The starting design is a nanobody that lays its three CDR loops against the strands and neighbouring loops of its target, a bacterial pyrimidine/purine nucleoside phosphorylase.

Target: MSEPTSTYANVTLDPRANVYFDGKCVSHNFHLADGTRKSAGVILPATLNFGTVAPEVMELHSGACRVRLAGGEDWTSYGAGDSFSVPGDSSFDIEVTEAVSYVCHYG

Starting binder: QVQLQESGGGLVQPGGSLTLSCAASGYTFKYFAMGWFRQAPGKENEGVAAISHNDGSTTYADSVKGRFTISRDNAKDTVYLRMNSLKPEDTAIYYCASSPGSSVTSSNALYWGQGTQVTVSS

Predicted complex (target, then binder):
Amino acid sequence: MSEPTSTYANVTLDPRANVYFDGKCVSHNFHLADGTRKSAGVILPATLNFGTVAPEVMELHSGACRVRLAGGEDWTSYGAGDSFSVPGDSSFDIEVTEAVSYVCHYG
Amino acid sequence: QVQLQESGGGLVQPGGSLTLSCAASGYTFKYFAMGWFRQAPGKENEGVAAISHNDGSTTYADSVKGRFTISRDNAKDTVYLRMNSLKPEDTAIYYCASSPGSSVTSSNALYWGQGTQVTVSS
């Protein structure tokens, strides 16, 4: 389990938000100085499904949820300080019970 | 690489019909919502139609309701826009778009095609 990064300095932030599910998930893309893209966002209490292209690591900074990956039947609970991985070319269900703050790592 | 490739545009007379296709590659199409947008000369990009990935539900702009139909074929990784009763006001570049959420809007589209021109003229 990787430790979450507490701050990001000197990033290029896209001020336009990505708004999913009628506002239940909102995120902003940002780029590190080396060009690496990440996103930071919030998911409000809801059960949502997201598709993936690249593999993703969801690094949680607050809140509570459980996640079920495509092709699996089991839900796994996560909270602040946890991370979970999602394969590329797949999807996941996320059930949020306390609003989640996260950073998504791609690749 | 994710690619969306539109086709089927062209010149058509008012009252005519066209069907646009958008072929997707480089990702698992069935997990993504798809939509069509258009941009007319001097106008902002507007959403035309969207189709969800989970239940196939659709939405349409008021200006095209009853005339346009969006559909998808997950076996062919393709989304379609059938356009009937075309008007000069429908003249635009049409773009397909994809979102990891259940609906495609200008606020959540991550992948865009290159566009295909539709011209409705006498």

All structures and binding outcomes here are computed, not measured. Numbering runs sequentially along each chain, and mutations are always in the binder.

Binder Val2, Tyr27, Phe32 and Tyr111 gather around target Val53, while binder Thr28 and Tyr31 cover the target's Asp89 to Ser91. In CDR2, His53 hydrogen-bonds to target Asn49. In CDR3, Pro100 and Ser107 bond backbone to backbone with target Gly51 and Val19, respectively. This design is the first baseline.

Tyr31 lies against target Asp89, Ser90 and Ser91; Asn108 hydrogen-bonds to the backbone of target Val19 and touches Tyr20. Is Tyr31Val/Asn108Ser expected to raise or reduce affinity? It is expected to reduce it, so the baseline stays. The variant cannot be placed reliably. Both side chains shrink and may lose their reach, but neither can be singled out.

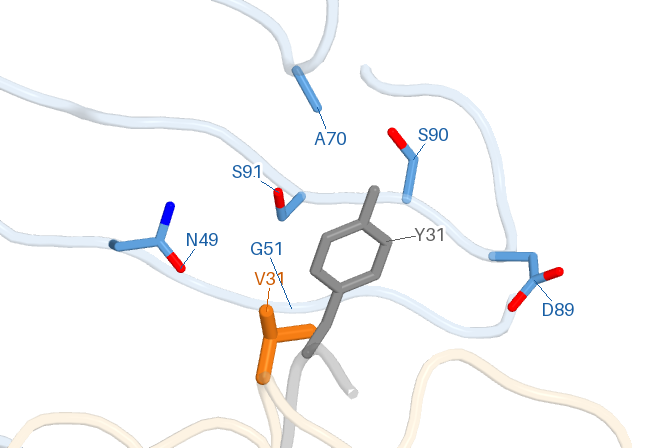
Tyr31Val near target Asp89, Ser90 and Ser91, with the old side chain gray, the new one orange and target residues blue. Throughout, dashed lines are the polar contacts of just the one model drawn; some don't hold up in repeat predictions, and the text doesn't count them.

Thr28 hydrogen-bonds to the backbone of target Asp89, as Asn108 does to target Val19. Would you keep or drop Thr28Ile/Asn108Asp? Drop it; predicted binding suffers. The pose is uncertain, though losing a hydrogen-bond donor from each side chain is a plausible cause.

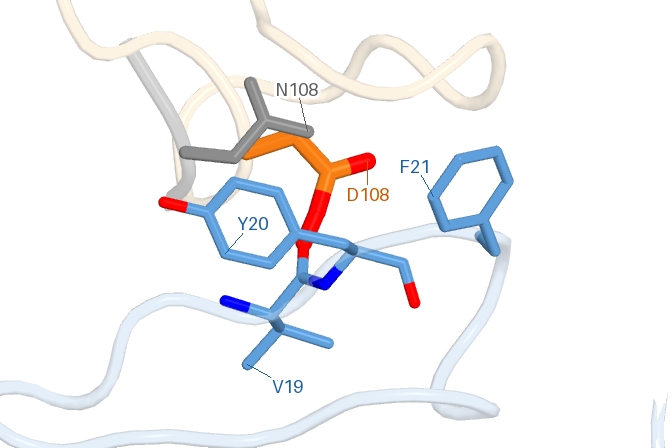
Asn108Asp beside target Val19, Tyr20 and Phe21.

Ser102 in CDR3 rests on target Phe21. Is Ser102Pro a gain, a loss or neutral for binding? A predicted loss, and it is set aside. No dependable pose emerges; proline's ring may restrict the loop or crowd this spot.

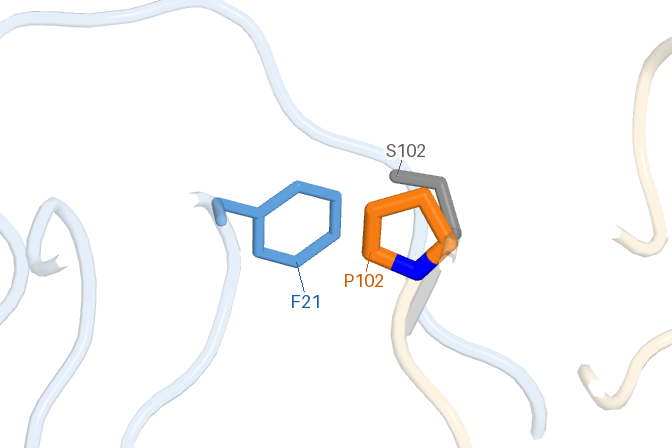
Ser102Pro next to target Phe21.

Phe32 in CDR1 covers target Gly51, Thr52 and Val53, and Ser102 meets target Phe21. Would the nanobody bind better or worse after Phe32Ile/Ser102Thr? Worse, by prediction, so neither is kept. The new contacts are unresolved. Both replacements branch close to the backbone, and either might fit awkwardly.

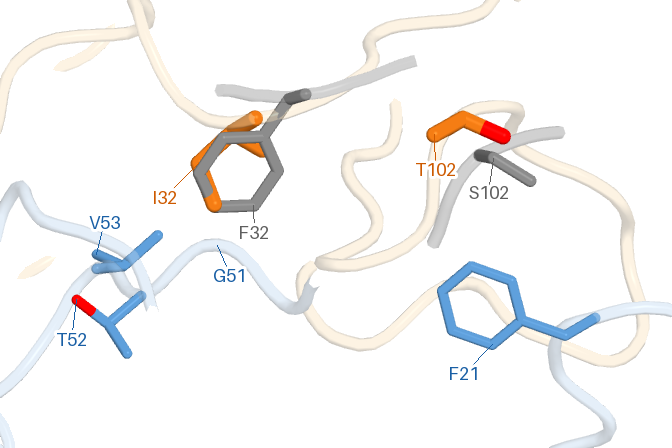
Phe32Ile/Ser102Thr with target Phe21, Gly51, Thr52 and Val53.

Gly26 in CDR1 only grazes target Val53 and Asp89. Would Gly26Lys bind better or worse than the baseline? It is predicted to bind worse. Although target Asp89 offers an opposite charge, there is no trustworthy pose to show a salt bridge. The loop may need glycine's flexibility.

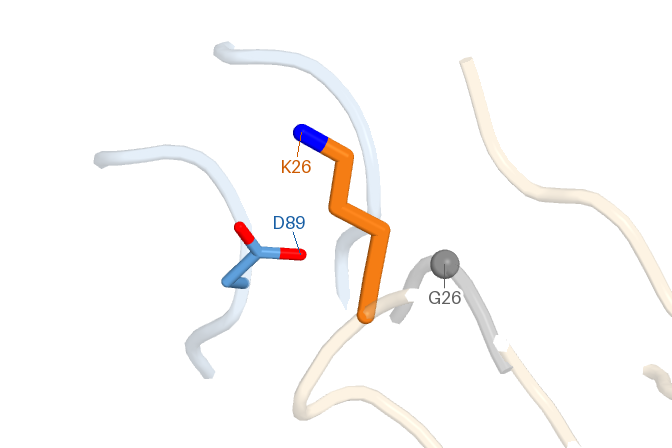
Gly26Lys near target Asp89.

Ser102Gly removes the side chain that leans on target Phe21. Is it expected to enhance or reduce affinity? It is expected to enhance it greatly, and Gly102 enters the baseline. Glycine merely brushes target Phe21 and Asn49, so added packing does not explain the gain. Perhaps it relieves crowding or lets CDR3 bend more comfortably.

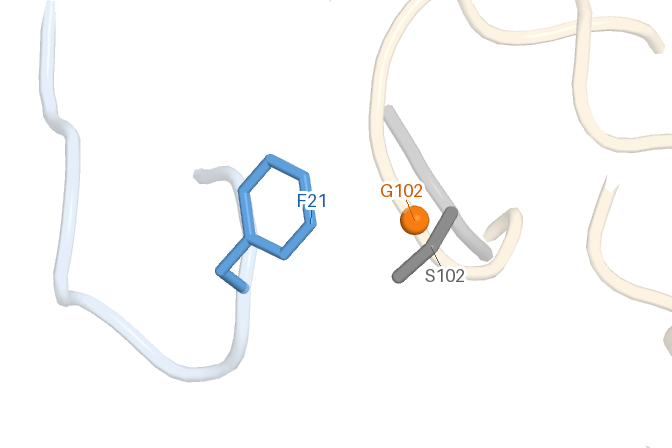
Ser102Gly next to target Phe21.

Tyr27 in CDR1 presses against target Val53. Would you keep or drop Tyr27Ser? Drop it; computed binding suffers badly. Ser27 hydrogen-bonds to target Asp89, but both this position and binder Tyr111 lose contact with target Val53. The ring probably supports a hydrophobic cluster worth more than the new bond.

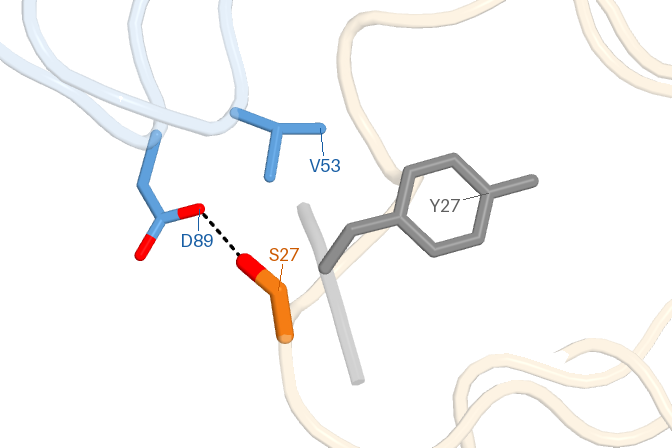
Tyr27Ser with target Val53 and Asp89.

Phe32Tyr adds a hydroxyl to the ring lying over target Gly51, Thr52 and Val53. Is that a gain, a loss or neutral? A large predicted loss, leaving the baseline unchanged. With no reliable pose, one can only infer that the hydroxyl lacks room or a bonding partner.

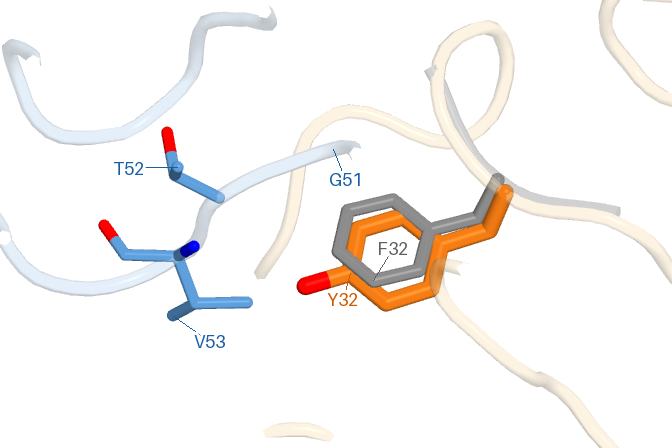
Phe32Tyr beside target Gly51, Thr52 and Val53.

His53 hydrogen-bonds to target Asn49, and Tyr111 in CDR3 touches target Val53. Would binding be better or worse after His53Tyr/Tyr111Trp? Far worse in the prediction, so both are discarded. Tyr53 keeps the bond and adds packing against target Asn49, while Trp111 still meets target Val53. These contacts do not explain the loss.

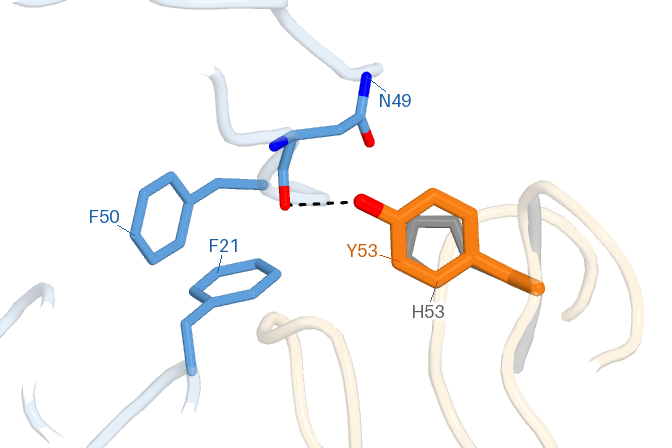
His53Tyr with target Phe21, Asn49 and Phe50.

Asn54 in CDR2 scarcely reaches target Asn49. Would Asn54Leu bind better or worse than the baseline? Better, as modelled, and Leu54 joins Gly102 in the baseline. Leucine settles against target Asn49. Even a polar residue offers surface for packing, which leucine seems to use better than asparagine.

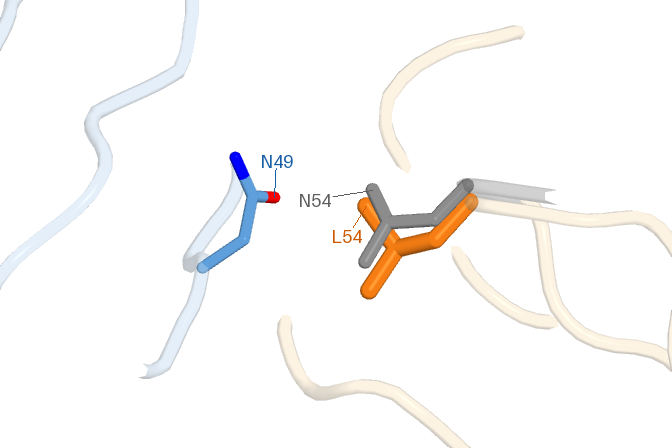
Asn54Leu beside target Asn49.

Tyr31 covers target Asp89 to Ser91, and Phe32 covers target Gly51 to Val53. Is Tyr31Arg/Phe32Asp expected to enhance or reduce affinity? It is expected to reduce it sharply, and the baseline holds. No clear pose results. Swapping both rings for charges probably sacrifices packing, and aspartate would be costly to bury beside a valine.

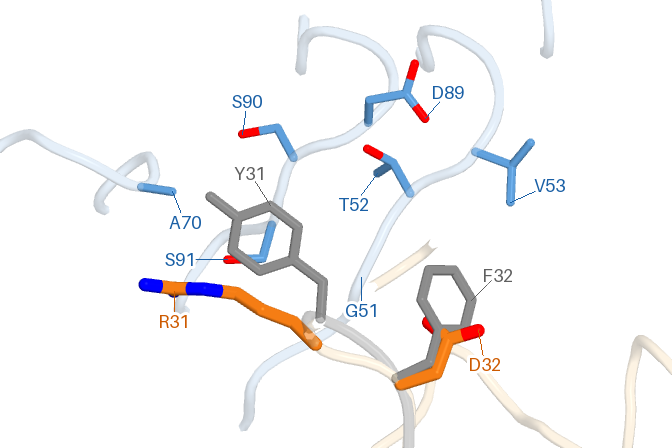
Tyr31Arg/Phe32Asp laid onto the earlier design's pose, with target Gly51 to Val53 and Asp89 to Ser91.

Ser107 touches target Val19 and shares a backbone hydrogen bond with it. Would you keep or drop Ser107Ala? Either way; predicted binding hardly shifts, and the baseline retains serine. Alanine preserves both interactions, which suggests that the hydroxyl contributes little.

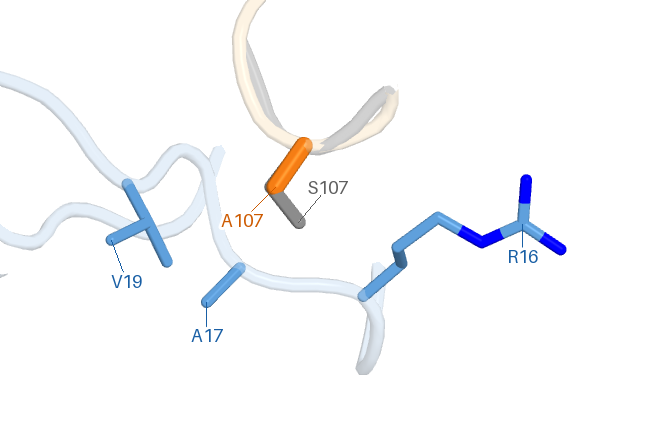
Ser107Ala near target Arg16, Ala17 and Val19.

Pro100 sits against target Tyr20 and Gly51, bonding to the latter's backbone, while Tyr31 lies along target Asp89 to Ser91. Is Tyr31Arg/Pro100Tyr a gain, a loss or neutral? A heavy computed loss, so neither carries forward. The variant's placement is uncertain. A bulky tyrosine might disturb the backbone pairing, but Arg31 could equally be responsible.

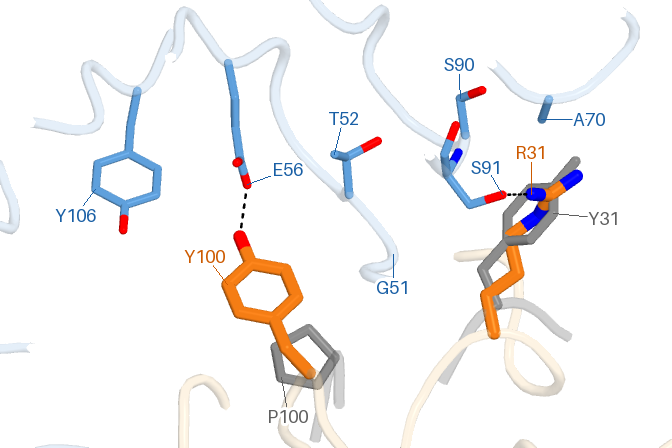
Tyr31Arg/Pro100Tyr with target Gly51, Thr52, Ser90 and Ser91.

Tyr27 contacts target Val53, and Pro100 contacts target Tyr20 and Gly51. Would binding be better or worse after Tyr27Thr/Pro100Val? It is predicted to be much worse, and the pair is dropped. Val100 retains proline's contacts, while Thr27 leaves target Val53 and hydrogen-bonds to target Asp89. Binder Thr28 gains a backbone bond to that aspartate, and binder Tyr31 reaches target Ala70. The resemblance to the Tyr27Ser round points to the missing ring, though valine may contribute.

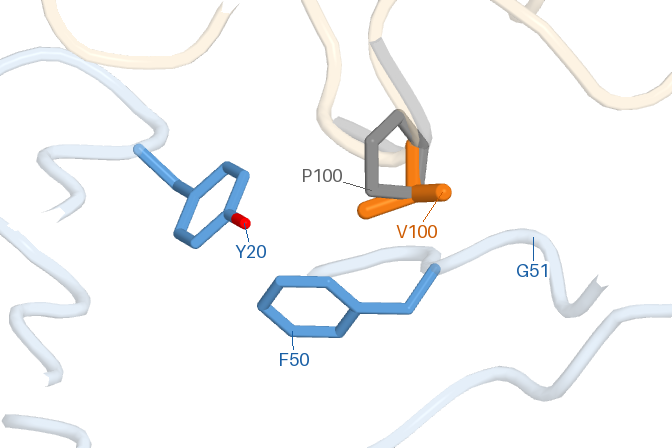
Pro100Val beside target Tyr20, Phe50 and Gly51.

Asn108 bonds to the backbone of target Val19 and rests on Tyr20. Would Asn108Ile bind better or worse than the baseline? Far worse, as computed, so asparagine stays. Isoleucine touches target Asn18, Val19 and Tyr20, but its side chain cannot hydrogen-bond, and binder Ser107 loses both its bond and its packing with target Val19. The amide apparently anchors this stretch of CDR3.

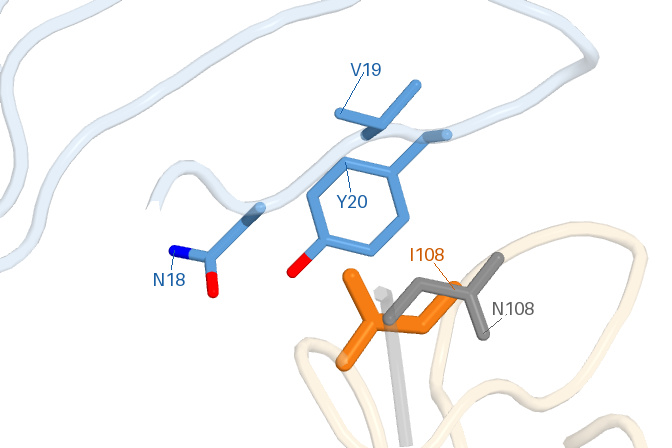
Asn108Ile with target Asn18, Val19 and Tyr20.

Phe32 spans target Gly51, Thr52 and Val53. Is Phe32Leu expected to enhance or reduce affinity? A steep reduction is expected, so phenylalanine remains. Leucine reaches only target Val53. Hydrophobicity alone seems insufficient: a flat ring is probably better at covering the backbone left exposed at target Gly51.

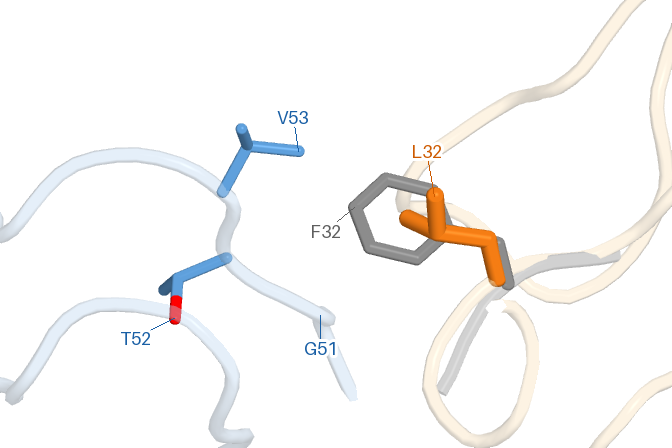
Phe32Leu beside target Gly51, Thr52 and Val53.

In CDR3, Gly102 skims target Phe21 and Ser106 skims target Arg16. Would you keep or drop Gly102Leu/Ser106Tyr? Drop it; modelled binding suffers greatly. No pose is dependable. The loss fits a preference for glycine at binder position 102, but the tyrosine's effect cannot be separated.

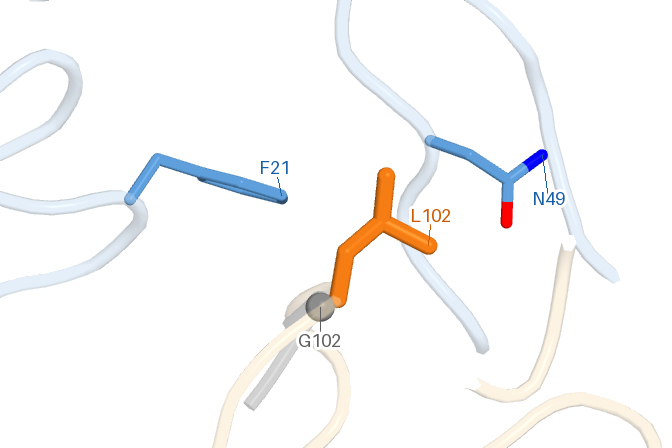
Gly102Leu near target Phe21 and Asn49.

His53 hydrogen-bonds to target Asn49, while Leu110 in CDR3 makes only glancing contact with target Asn18 and Tyr20. Is His53Asn/Leu110Gln a gain, a loss or neutral? A large predicted gain, and both mutations enter the baseline. Asn53 has no lasting target contact, whereas Gln110 hydrogen-bonds to target Asn18 and Tyr20. An amide plausibly suits these polar partners better than leucine does, although neither mutation is tested alone.

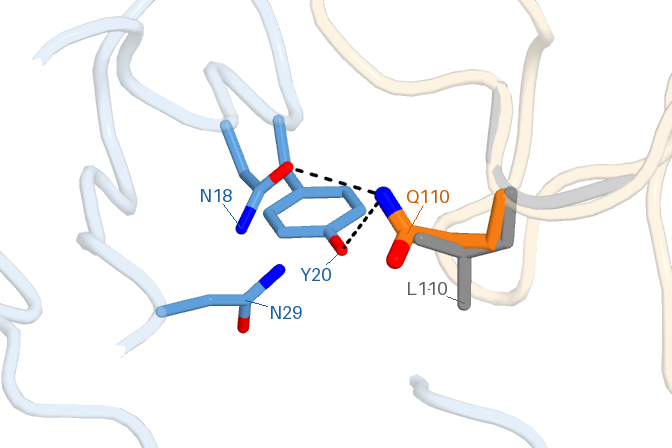
Leu110Gln with target Asn18, Tyr20 and Asn29.

Gly102 lightly brushes target Phe21 and Asn49. Would Gly102Asn bind better or worse than the baseline? Worse, by prediction, so glycine stays. Asparagine rests on target Phe21, as serine does in the starting design. That contact seems worth less than the room or flexibility glycine provides.

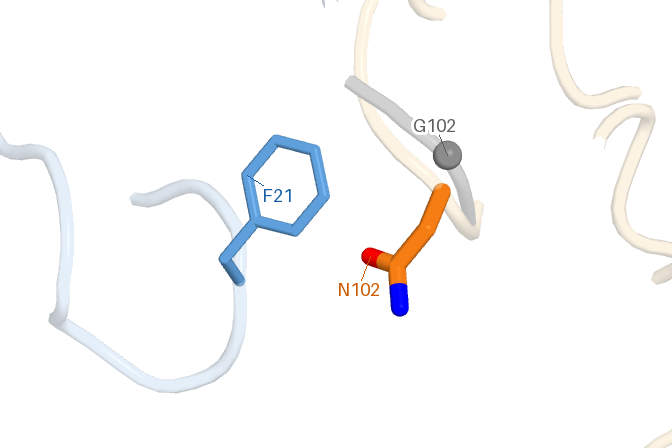
Gly102Asn next to target Phe21.

The best design overall carries His53Asn/Asn54Leu/Ser102Gly/Leu110Gln. It is predicted to bind far better than the start, and its interface is modelled with confidence.

Final binder: QVQLQESGGGLVQPGGSLTLSCAASGYTFKYFAMGWFRQAPGKENEGVAAISNLDGSTTYADSVKGRFTISRDNAKDTVYLRMNSLKPEDTAIYYCASSPGGSVTSSNAQYWGQGTQVTVSS

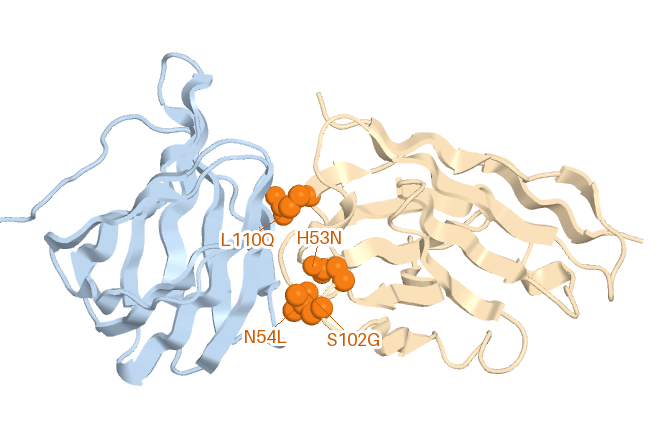
The whole final complex, with the target pale blue, the binder pale orange and side chains that differ from the start as orange spheres.

Against this target, the predictions favor an aromatic CDR1. Binder Tyr27 joins Val2 and Tyr111 around target Val53, and binder Phe32 lays an unsubstituted ring across target Gly51 to Val53. Binder Thr28 and Tyr31 cover the region of target Asp89, though their individual worth is untested. In CDR2, leucine is favored at position 54 for packing against target Asn49.

In CDR3, the predictions favor hydrogen bonds to the target's strands: backbone bonds from Pro100 and from serine or alanine at 107, and the amide of Asn108 reaching target Val19. Binder Gln110, favored together with Asn53, adds bonds to target Asn18 and Tyr20. Binder position 102 does best as glycine.

The predictions weigh against trading the binder's Tyr27 for a small polar residue, replacing Phe32 even with close relatives, making position 108 hydrophobic, putting lysine at 26 or adding a side chain at 102. A new contact is not expected to help when it costs the aromatic cluster or the bonds to the target's backbone.